# Mutations in a nanobody designed against a Pseudomonas AraC family regulator

The target was an AraC family transcriptional regulator from Pseudomonas.

Target sequence: MNSDHCTVLATVALKTTGLLKPWQVTTAKRLMLENLDTGITVTEVAQACSLSRSHFTRMFRDTMHVPPQQWMREQRLRKSKELLGGSGMMLAEIALECGFCDQSHFCRTFVKAEGISPQAWQRQASTQTEPLLNQGAHLYSSDATAAIYL

Starting nanobody, numbered sequentially along the chain: QVQLVESGGGLVQAGGSLRLSCAASESTFSIYDMGWFRQAPGPEREFVATIDWSSGSTYYRNSVKGRFTISRDNAKNTVYLQMNNMKPEDTAVYYCAAEDYDSDSLRPRYDYWGQGTQVTVSS

Structure prediction before any mutation:
Amino acid sequence: MNSDHCTVLATVALKTTGLLKPWQVTTAKRLMLENLDTGITVTEVAQACSLSRSHFTRMFRDTMHVPPQQWMREQRLRKSKELLGGSGMMLAEIALECGFCDQSHFCRTFVKAEGISPQAWQRQASTQTEPLLNQGAHLYSSDATAAIYL
Amino acid sequence: QVQLVESGGGLVQAGGSLRLSCAASESTFSIYDMGWFRQAPGPEREFVATIDWSSGSTYYRNSVKGRFTISRDNAKNTVYLQMNNMKPEDTAVYYCAAEDYDSDSLRPRYDYWGQGTQVTVSS
């Protein structure tokens, strides 16, 4: 019984129509990531992809498996974790850098997504150095000091 | 657009309980997050409690933890705030708010607000 093969084939066949083209995916992601702190609109991103807002939203969801708004929130949280782990910035600064109106809203959003406060998350990240970078940038450390430091 | 209608406000003695309800008007519901805010006489509207619509994860203002419970009924498109052991400082107009997955703005914000329901706690 090859349910895995059937599932994969059906998924591929069903999703080729109505998906964002590769250049549209690249354009949408770039605009959204470049504007995390400024609040670009879905209408503006759709126009850059030569689509109406409604077509873009549907095609984005079918391509990325989440709506544009949820994708943006996930990227904001990812950026906030990078800043918490390595920047020395105050929480209020991190909130603004990630597009939140204030620290309170950032903290609530973070707790709902991560289950713990930004400060608690930061402490856990410091005691464990994280994910080893595949290429050997610096977050991974073969030095015991960096692992212990974090 | 979604319309939010609060109910359940009123007068209660200190130590008493009230339950607020907030019903959404539409079955086509793209809500990510719902919650309660309140505005006392004085400076500003403050956060009380929120619940993530899909996961049920909750977050509370510290001063209400252990006394207030937010919950949801997805079948009725309704969020509730059970308020126990109420104190005079809980006196305020309580507003329901919702964050919409389909908002054109990609900044985090609450897109829909109810008109408010008065809660008064007498000493």

Every structure and binding outcome described here was computed rather than measured.

## 1. Ser103 to Tyr

Mutating Ser103 to Tyr in the nanobody's CDR3 was predicted to destabilize the complex. The serine had made a backbone hydrogen bond to target Gln69, whereas the variant could not be placed reliably on the target. Tyrosine has the same backbone groups, so its bulk was the likelier problem.

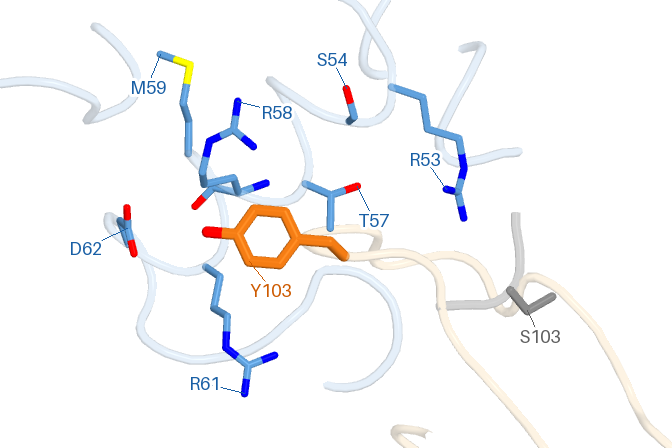
Ser103 to Tyr, overlaid on the earlier pose near target Arg53, Thr57 and Arg61, with the old side chain gray, the new one orange and target residues blue. These views use one predicted model apiece and draw its polar contacts as dashes; some don't hold up in repeat predictions, and the text doesn't count them.

## 2. Asp33 to Lys

With Asp33 to Lys in CDR1, predicted affinity fell sharply. The aspartate had formed a salt bridge with target Lys112, and no dependable binding geometry emerged without it. Reversing the charge presumably removed that attraction and may have added repulsion.

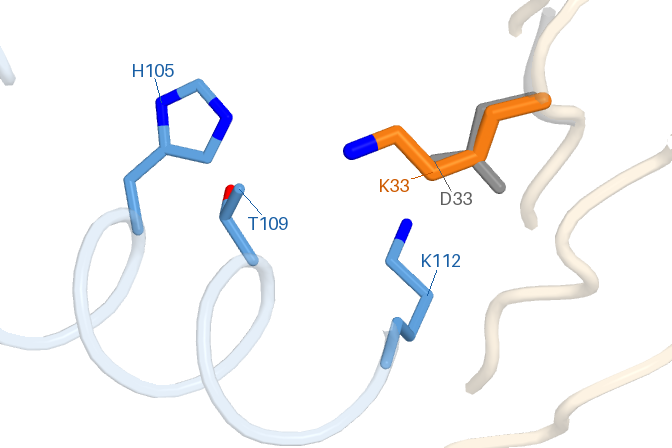
Asp33 to Lys, overlaid on the earlier pose, with target His105, Thr109 and Lys112.

## 3. Pro108 to Tyr

The CDR3 mutation Pro108 to Tyr was predicted to be deleterious. Proline had rested against target Arg76, Phe100 and His105, while the variant's position on the target was uncertain. A large aromatic side chain may not have fitted the space occupied by the compact proline ring.

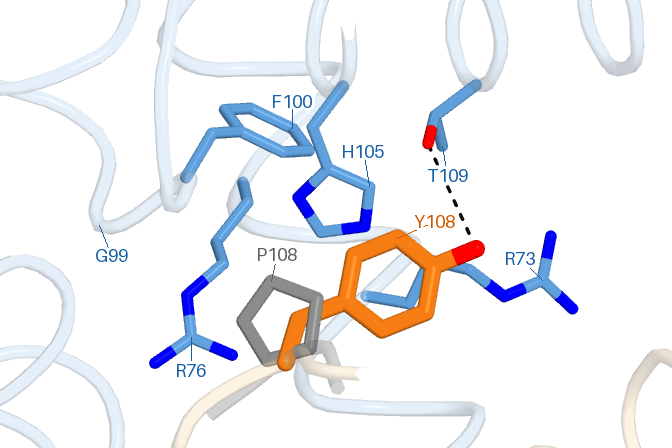
Pro108 to Tyr, with target Arg76, Phe100 and His105.

## 4. Asp104 to Tyr

Asp104 to Tyr, also in CDR3, was predicted to destabilize the complex severely. The aspartate had packed against target Arg53 and formed a salt bridge with it. It had also hydrogen-bonded to the side chain and backbone of target Thr43, and backbone to backbone with Val42. The variant yielded no trustworthy model of the complex, probably because tyrosine lacked the charge and shape this network required.

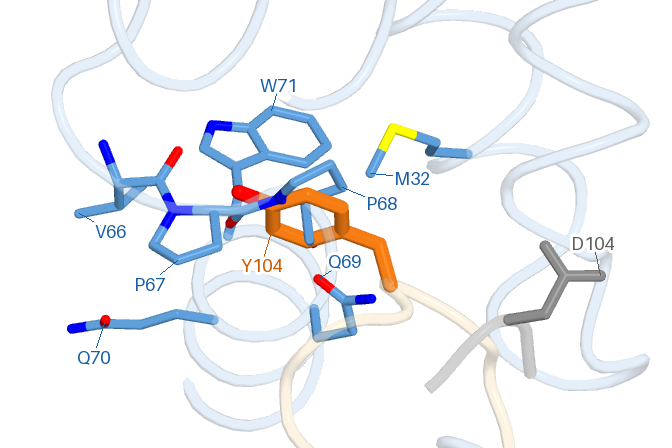
Asp104 to Tyr, overlaid on the earlier pose, with target Met32, Pro68 and Gln69.

## 5. Asp33 to Pro

A large fall in predicted affinity followed Asp33 to Pro. The salt bridge to target Lys112 was again forfeited, and the binding mode was left unresolved. Proline could have distorted CDR1, but loss of the carboxylate, shared with the lysine variant, was the simplest explanation for both results.

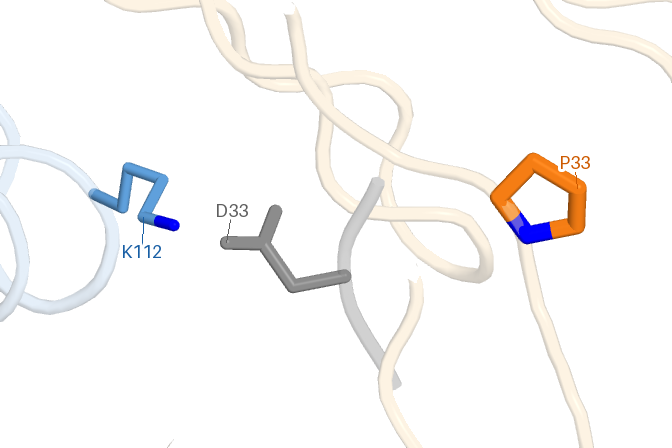
Asp33 to Pro, overlaid on the earlier pose, with target Lys112.

## 6. Asp104 to Trp

Asp104 to Trp was predicted to be strongly deleterious. Where aspartate had linked target Val42, Thr43 and Arg53, tryptophan gave no credible arrangement. Aromatic rings can stack against arginine, but neither ring tried here appeared able to replace a small, charged hydrogen-bond acceptor.

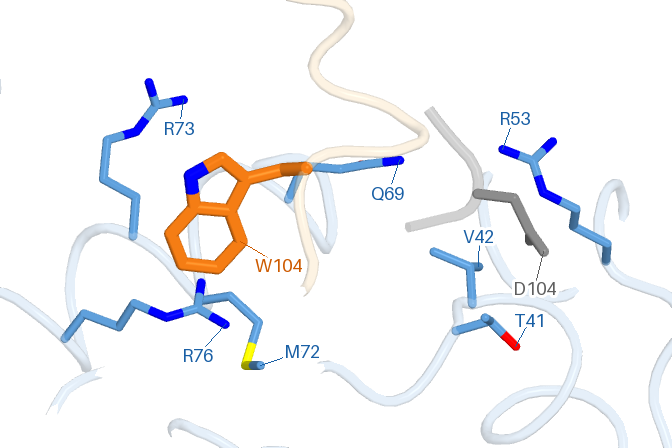
Asp104 to Trp, overlaid on the earlier pose, with target Val42, Arg53 and Gln69.

## 7. Tyr59 to Ile

Tyr59 to Ile in CDR2 was predicted to stabilize the complex, and this variant became the baseline. Tyrosine had packed against target Val111 and Lys112. Isoleucine kept those contacts and also reached target Arg108 and Leu150. Its branched hydrocarbon may have fitted better than a flat ring against valine and the nonpolar stems of lysine and arginine.

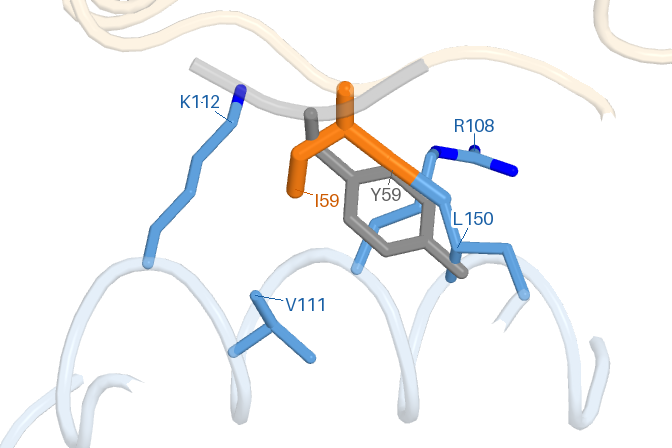
Tyr59 to Ile, with target Arg108, Val111, Lys112 and Leu150.

## 8. Ser103 to Tyr

Ser103 to Tyr, now on the Ile59 baseline, lowered predicted affinity steeply. Serine had still offered its backbone hydrogen bond to target Gln69, and the tyrosine variant again had no well-defined placement. The change in CDR2 had apparently done nothing to make a bulky ring acceptable here.

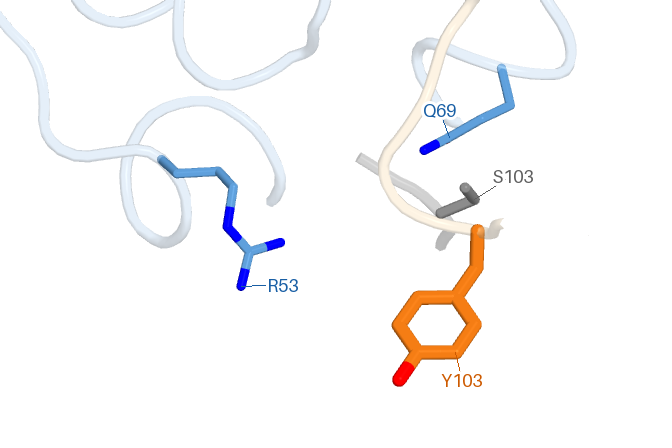
Ser103 to Tyr, with target Arg53 and Gln69.

## 9. Pro108 to Asp

Predicted affinity rose with Pro108 to Asp, which joined Ile59 in the baseline. Proline had contacted target Arg76, Gly99 and Phe100 and made a backbone hydrogen bond to His105. Aspartate packed against Arg76, Phe100 and His105, and hydrogen-bonded to His105 and the backbone of target Cys101. It seemed to stay compact enough for the site while adding well-placed acceptors.

Elsewhere, nanobody Tyr101 gained packing with target Gln70 and hydrogen bonds to Gln70 and Arg73. Nanobody Phe37 lost contact with target Arg108, and nanobody Glu99 lost its salt bridge to Arg73, so the predicted gain was the net result of a wider adjustment.

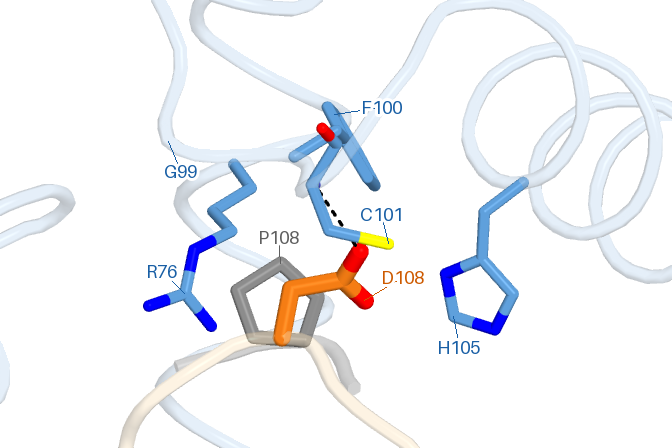
Pro108 to Asp, with target Arg76, Phe100, Cys101 and His105.

## 10. Leu106 to Met

Leu106 to Met in CDR3 was predicted to be deleterious. Leucine had nestled among target Met32, Ile40, Thr41, Val42, Pro68, Gln69 and Met72, with backbone hydrogen bonds to Ile40 and Arg76. Methionine preserved all of this except the Thr41 contact. Nanobody Glu99 traded a hydrogen bond to target His105 for the Arg73 salt bridge, and nanobody Tyr101 lost its hydrogen bonds to Gln70 and Arg73. This largely hydrophobic pocket may have preferred a branched side chain to a more flexible one.

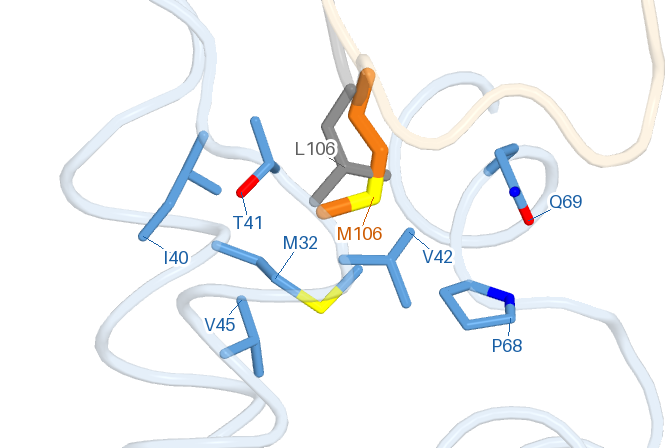
Leu106 to Met, with target Met32, Ile40, Thr41, Val42 and Pro68.

## 11. Asp108 to Arg

Asp108 to Arg was predicted to destabilize the complex greatly. Aspartate had hydrogen-bonded to target Cys101 and His105, whereas the arginine variant could not be modelled on the target with any certainty. Like tyrosine, arginine was probably too large, and its positive charge would have been unwelcome beside target Arg76.

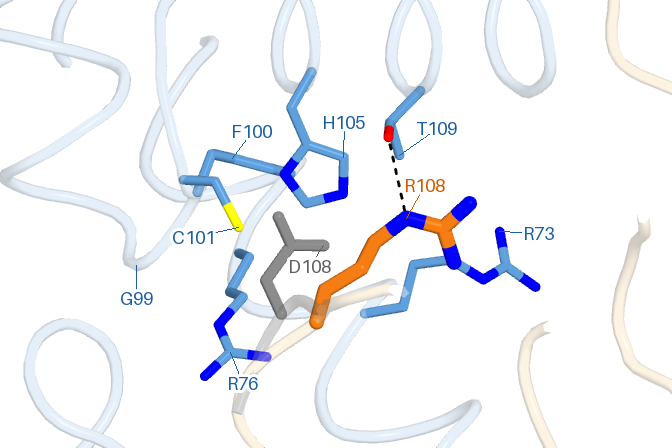
Asp108 to Arg, with target Arg73, Arg76, Cys101 and His105.

## 12. Tyr110 to Phe

For Tyr110 to Phe in CDR3, predicted affinity fell a long way. Tyrosine had packed against target His105, while phenylalanine only grazed His105 and target Arg108. Hydrogen bonds disappeared between nanobody Thr50 and target Lys112, nanobody Glu99 and His105, and nanobody Tyr101 and target Gln70, although Glu99 regained its salt bridge to Arg73. The hydroxyl may have helped position the loop, but it had no evident hydrogen bond to the target, and the contacts did not fully explain so large an effect.

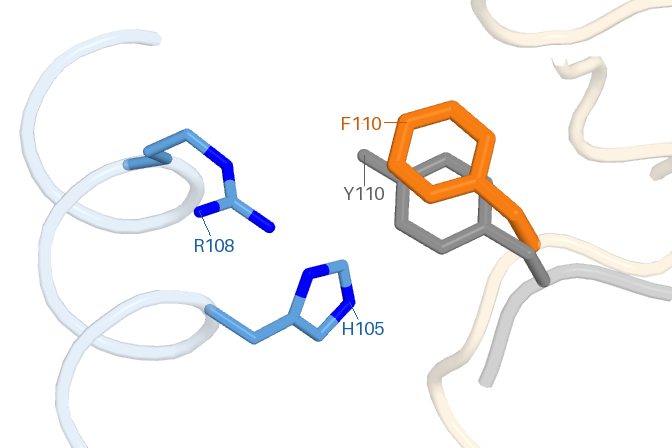
Tyr110 to Phe, with target His105 and Arg108.

## 13. Ser105 to Tyr

The CDR3 mutation Ser105 to Tyr was predicted to be highly deleterious. Serine had only brushed target Ile40 and Gln69, and tyrosine packed against Thr41 instead. Nanobody Ser103 gained a backbone hydrogen bond to target Arg53, and nanobody Glu99 again exchanged its His105 hydrogen bond for the Arg73 salt bridge. Nanobody Tyr101 lost its hold on target Gln70. Accommodating a ring between the nanobody's Asp104 and Leu106 may have strained the loop more than the new packing repaid.

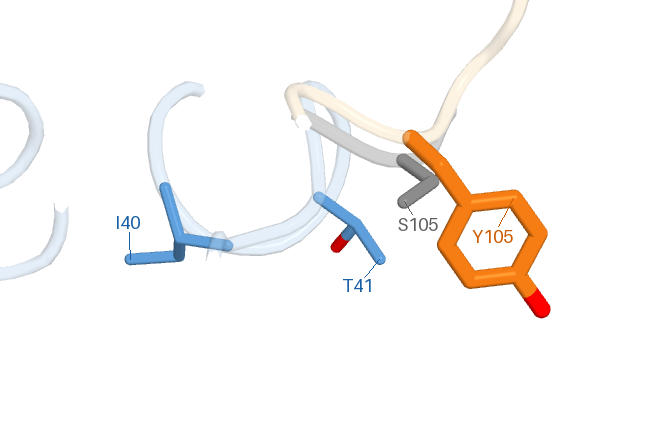
Ser105 to Tyr, with target Ile40 and Thr41.

## 14. Tyr101 to Asp

Tyr101 to Asp in CDR3 was predicted to be beneficial, and it entered the baseline alongside Ile59 and Asp108. Tyrosine had packed against target Pro67 and Gln70, with hydrogen bonds to Gln70, Arg73 and, through its backbone, Gln69. Aspartate gave up those bonds, packed against Pro67 and Gln69, and formed a salt bridge with Arg73.

Nanobody Glu99 also recovered its salt bridge to Arg73, this time while keeping its hydrogen bond to target His105. That bridge had returned in variants with lower predicted affinity too, so the new carboxylate beside Arg73 was the more plausible source of the gain.

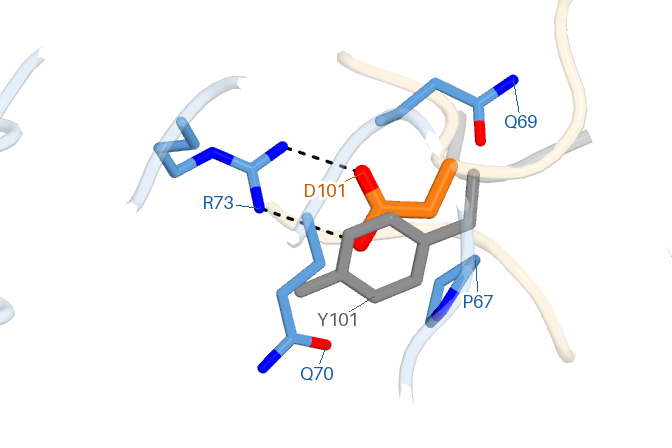
Tyr101 to Asp, with target Pro67, Gln69, Gln70 and Arg73.

## 15. Asp52 to Asn

Asp52 to Asn in CDR2 was predicted to be neutral, and the baseline was retained. Aspartate had lain against target Lys112 without forming a salt bridge. Asparagine made no persistent contact with the target, while nanobody Asp33 gained packing against Lys112. The charge at position 52 seemed dispensable, perhaps because Asp33 already paired with that lysine.

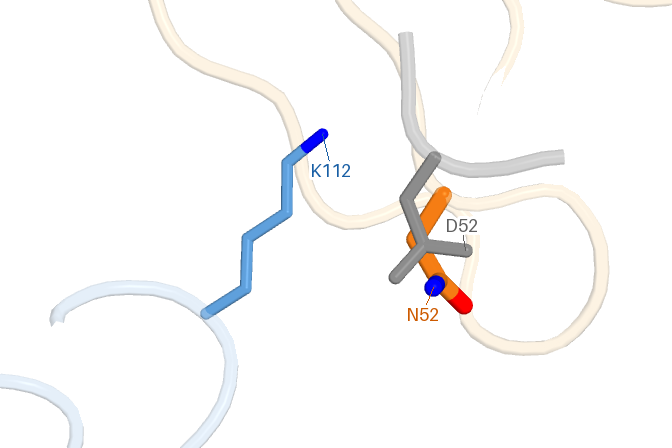
Asp52 to Asn, with target Lys112.

## 16. Tyr32 to His

Predicted affinity was essentially unchanged by Tyr32 to His in CDR1, and the mutation was not carried forward. Both side chains packed against target Arg73. A smaller aromatic ring apparently served this contact about as well.

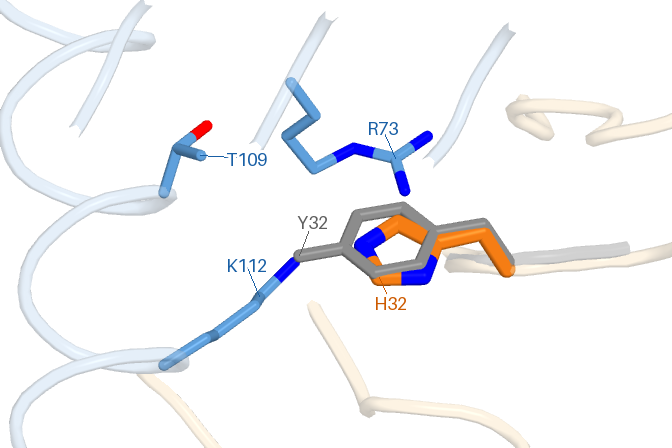
Tyr32 to His, with target Arg73, Thr109 and Lys112.

## 17. Asp52 to Glu

Asp52 to Glu was predicted to leave the stability of the complex much as it was, so the baseline stood. Glutamate made only glancing contact with target Lys112, against which aspartate had packed. Together with the asparagine variant, this suggested that neither charge nor exact length mattered much here.

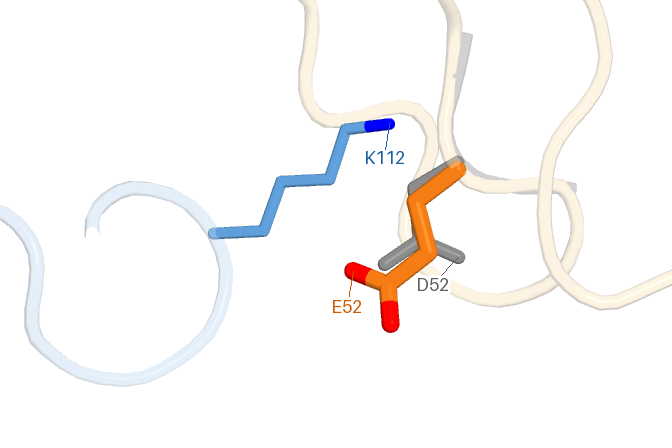
Asp52 to Glu, with target Lys112.

## 18. Asp108 to Glu

Asp108 to Glu was predicted to destabilize the complex markedly. Glutamate formed salt bridges with target Arg73 and Arg76 and packed against both, as well as Phe100. However, it lost aspartate's hydrogen bond to the target Cys101 backbone and held His105 only through a backbone hydrogen bond. Nanobody Arg107 gained a backbone hydrogen bond to target Gln69, while nanobody Asp101 and Leu106 lost contact with target Pro67 and Thr41, respectively.

The extra methylene probably carried the carboxylate past its best partners. With the tyrosine and arginine results, this suggested that a short side chain mattered more than additional salt bridges.

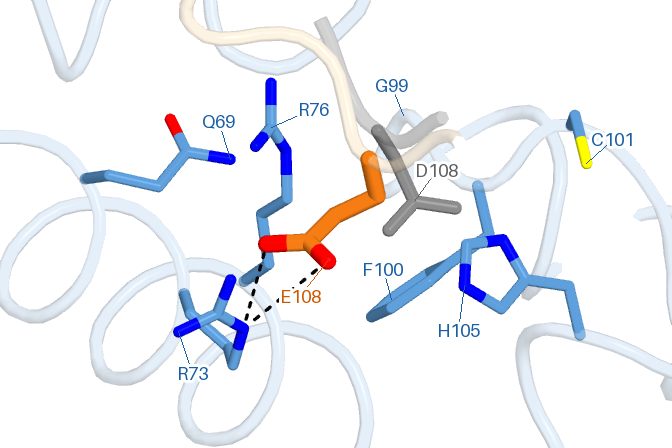
Asp108 to Glu, with target Arg73, Arg76, Cys101 and His105.

## The resulting design

The best design combined Tyr59 to Ile, Pro108 to Asp and Tyr101 to Asp. Its predicted affinity was far above that of the starting nanobody, and its interface was modelled with confidence.

Final sequence: QVQLVESGGGLVQAGGSLRLSCAASESTFSIYDMGWFRQAPGPEREFVATIDWSSGSTIYRNSVKGRFTISRDNAKNTVYLQMNNMKPEDTAVYYCAAEDDDSDSLRDRYDYWGQGTQVTVSS

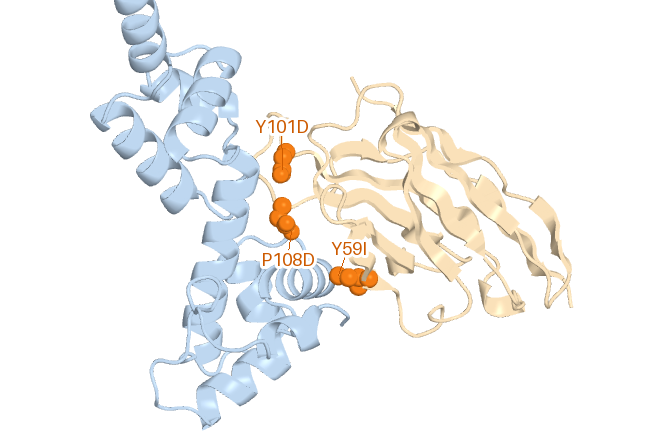
The whole final complex, with the target pale blue, the nanobody pale orange and side chains that differ from the start as orange spheres.

## What the target wants from a binder

The predictions favored a CDR3 that set short acidic side chains around a hydrophobic anchor. That anchor was nanobody Leu106, which suited the pocket around target Met32, Ile40, Val42, Pro68 and Met72 better than methionine did. Aspartate was preferred at nanobody position 104, facing target Thr43 and Arg53; at 101, sharing target Arg73 with nanobody Glu99; and at 108, reaching target His105 and the Cys101 backbone. Nanobody Tyr110, beside His105, was favored with its hydroxyl intact.

Outside CDR3, the predictions favored nanobody Asp33 opposite target Lys112, and the branched aliphatic Ile59 against target Arg108, Val111 and Lys112. Nanobody positions 32 and 52 tolerated the conservative mutations tried.

The predictions argued against bulky rings at nanobody positions 103, 104, 105 and 108, positive charge at 33 or 108, proline at 33, and even a slightly longer acid at 108. On this basic surface, negative charge appeared to help where the side chain's length and position also fitted.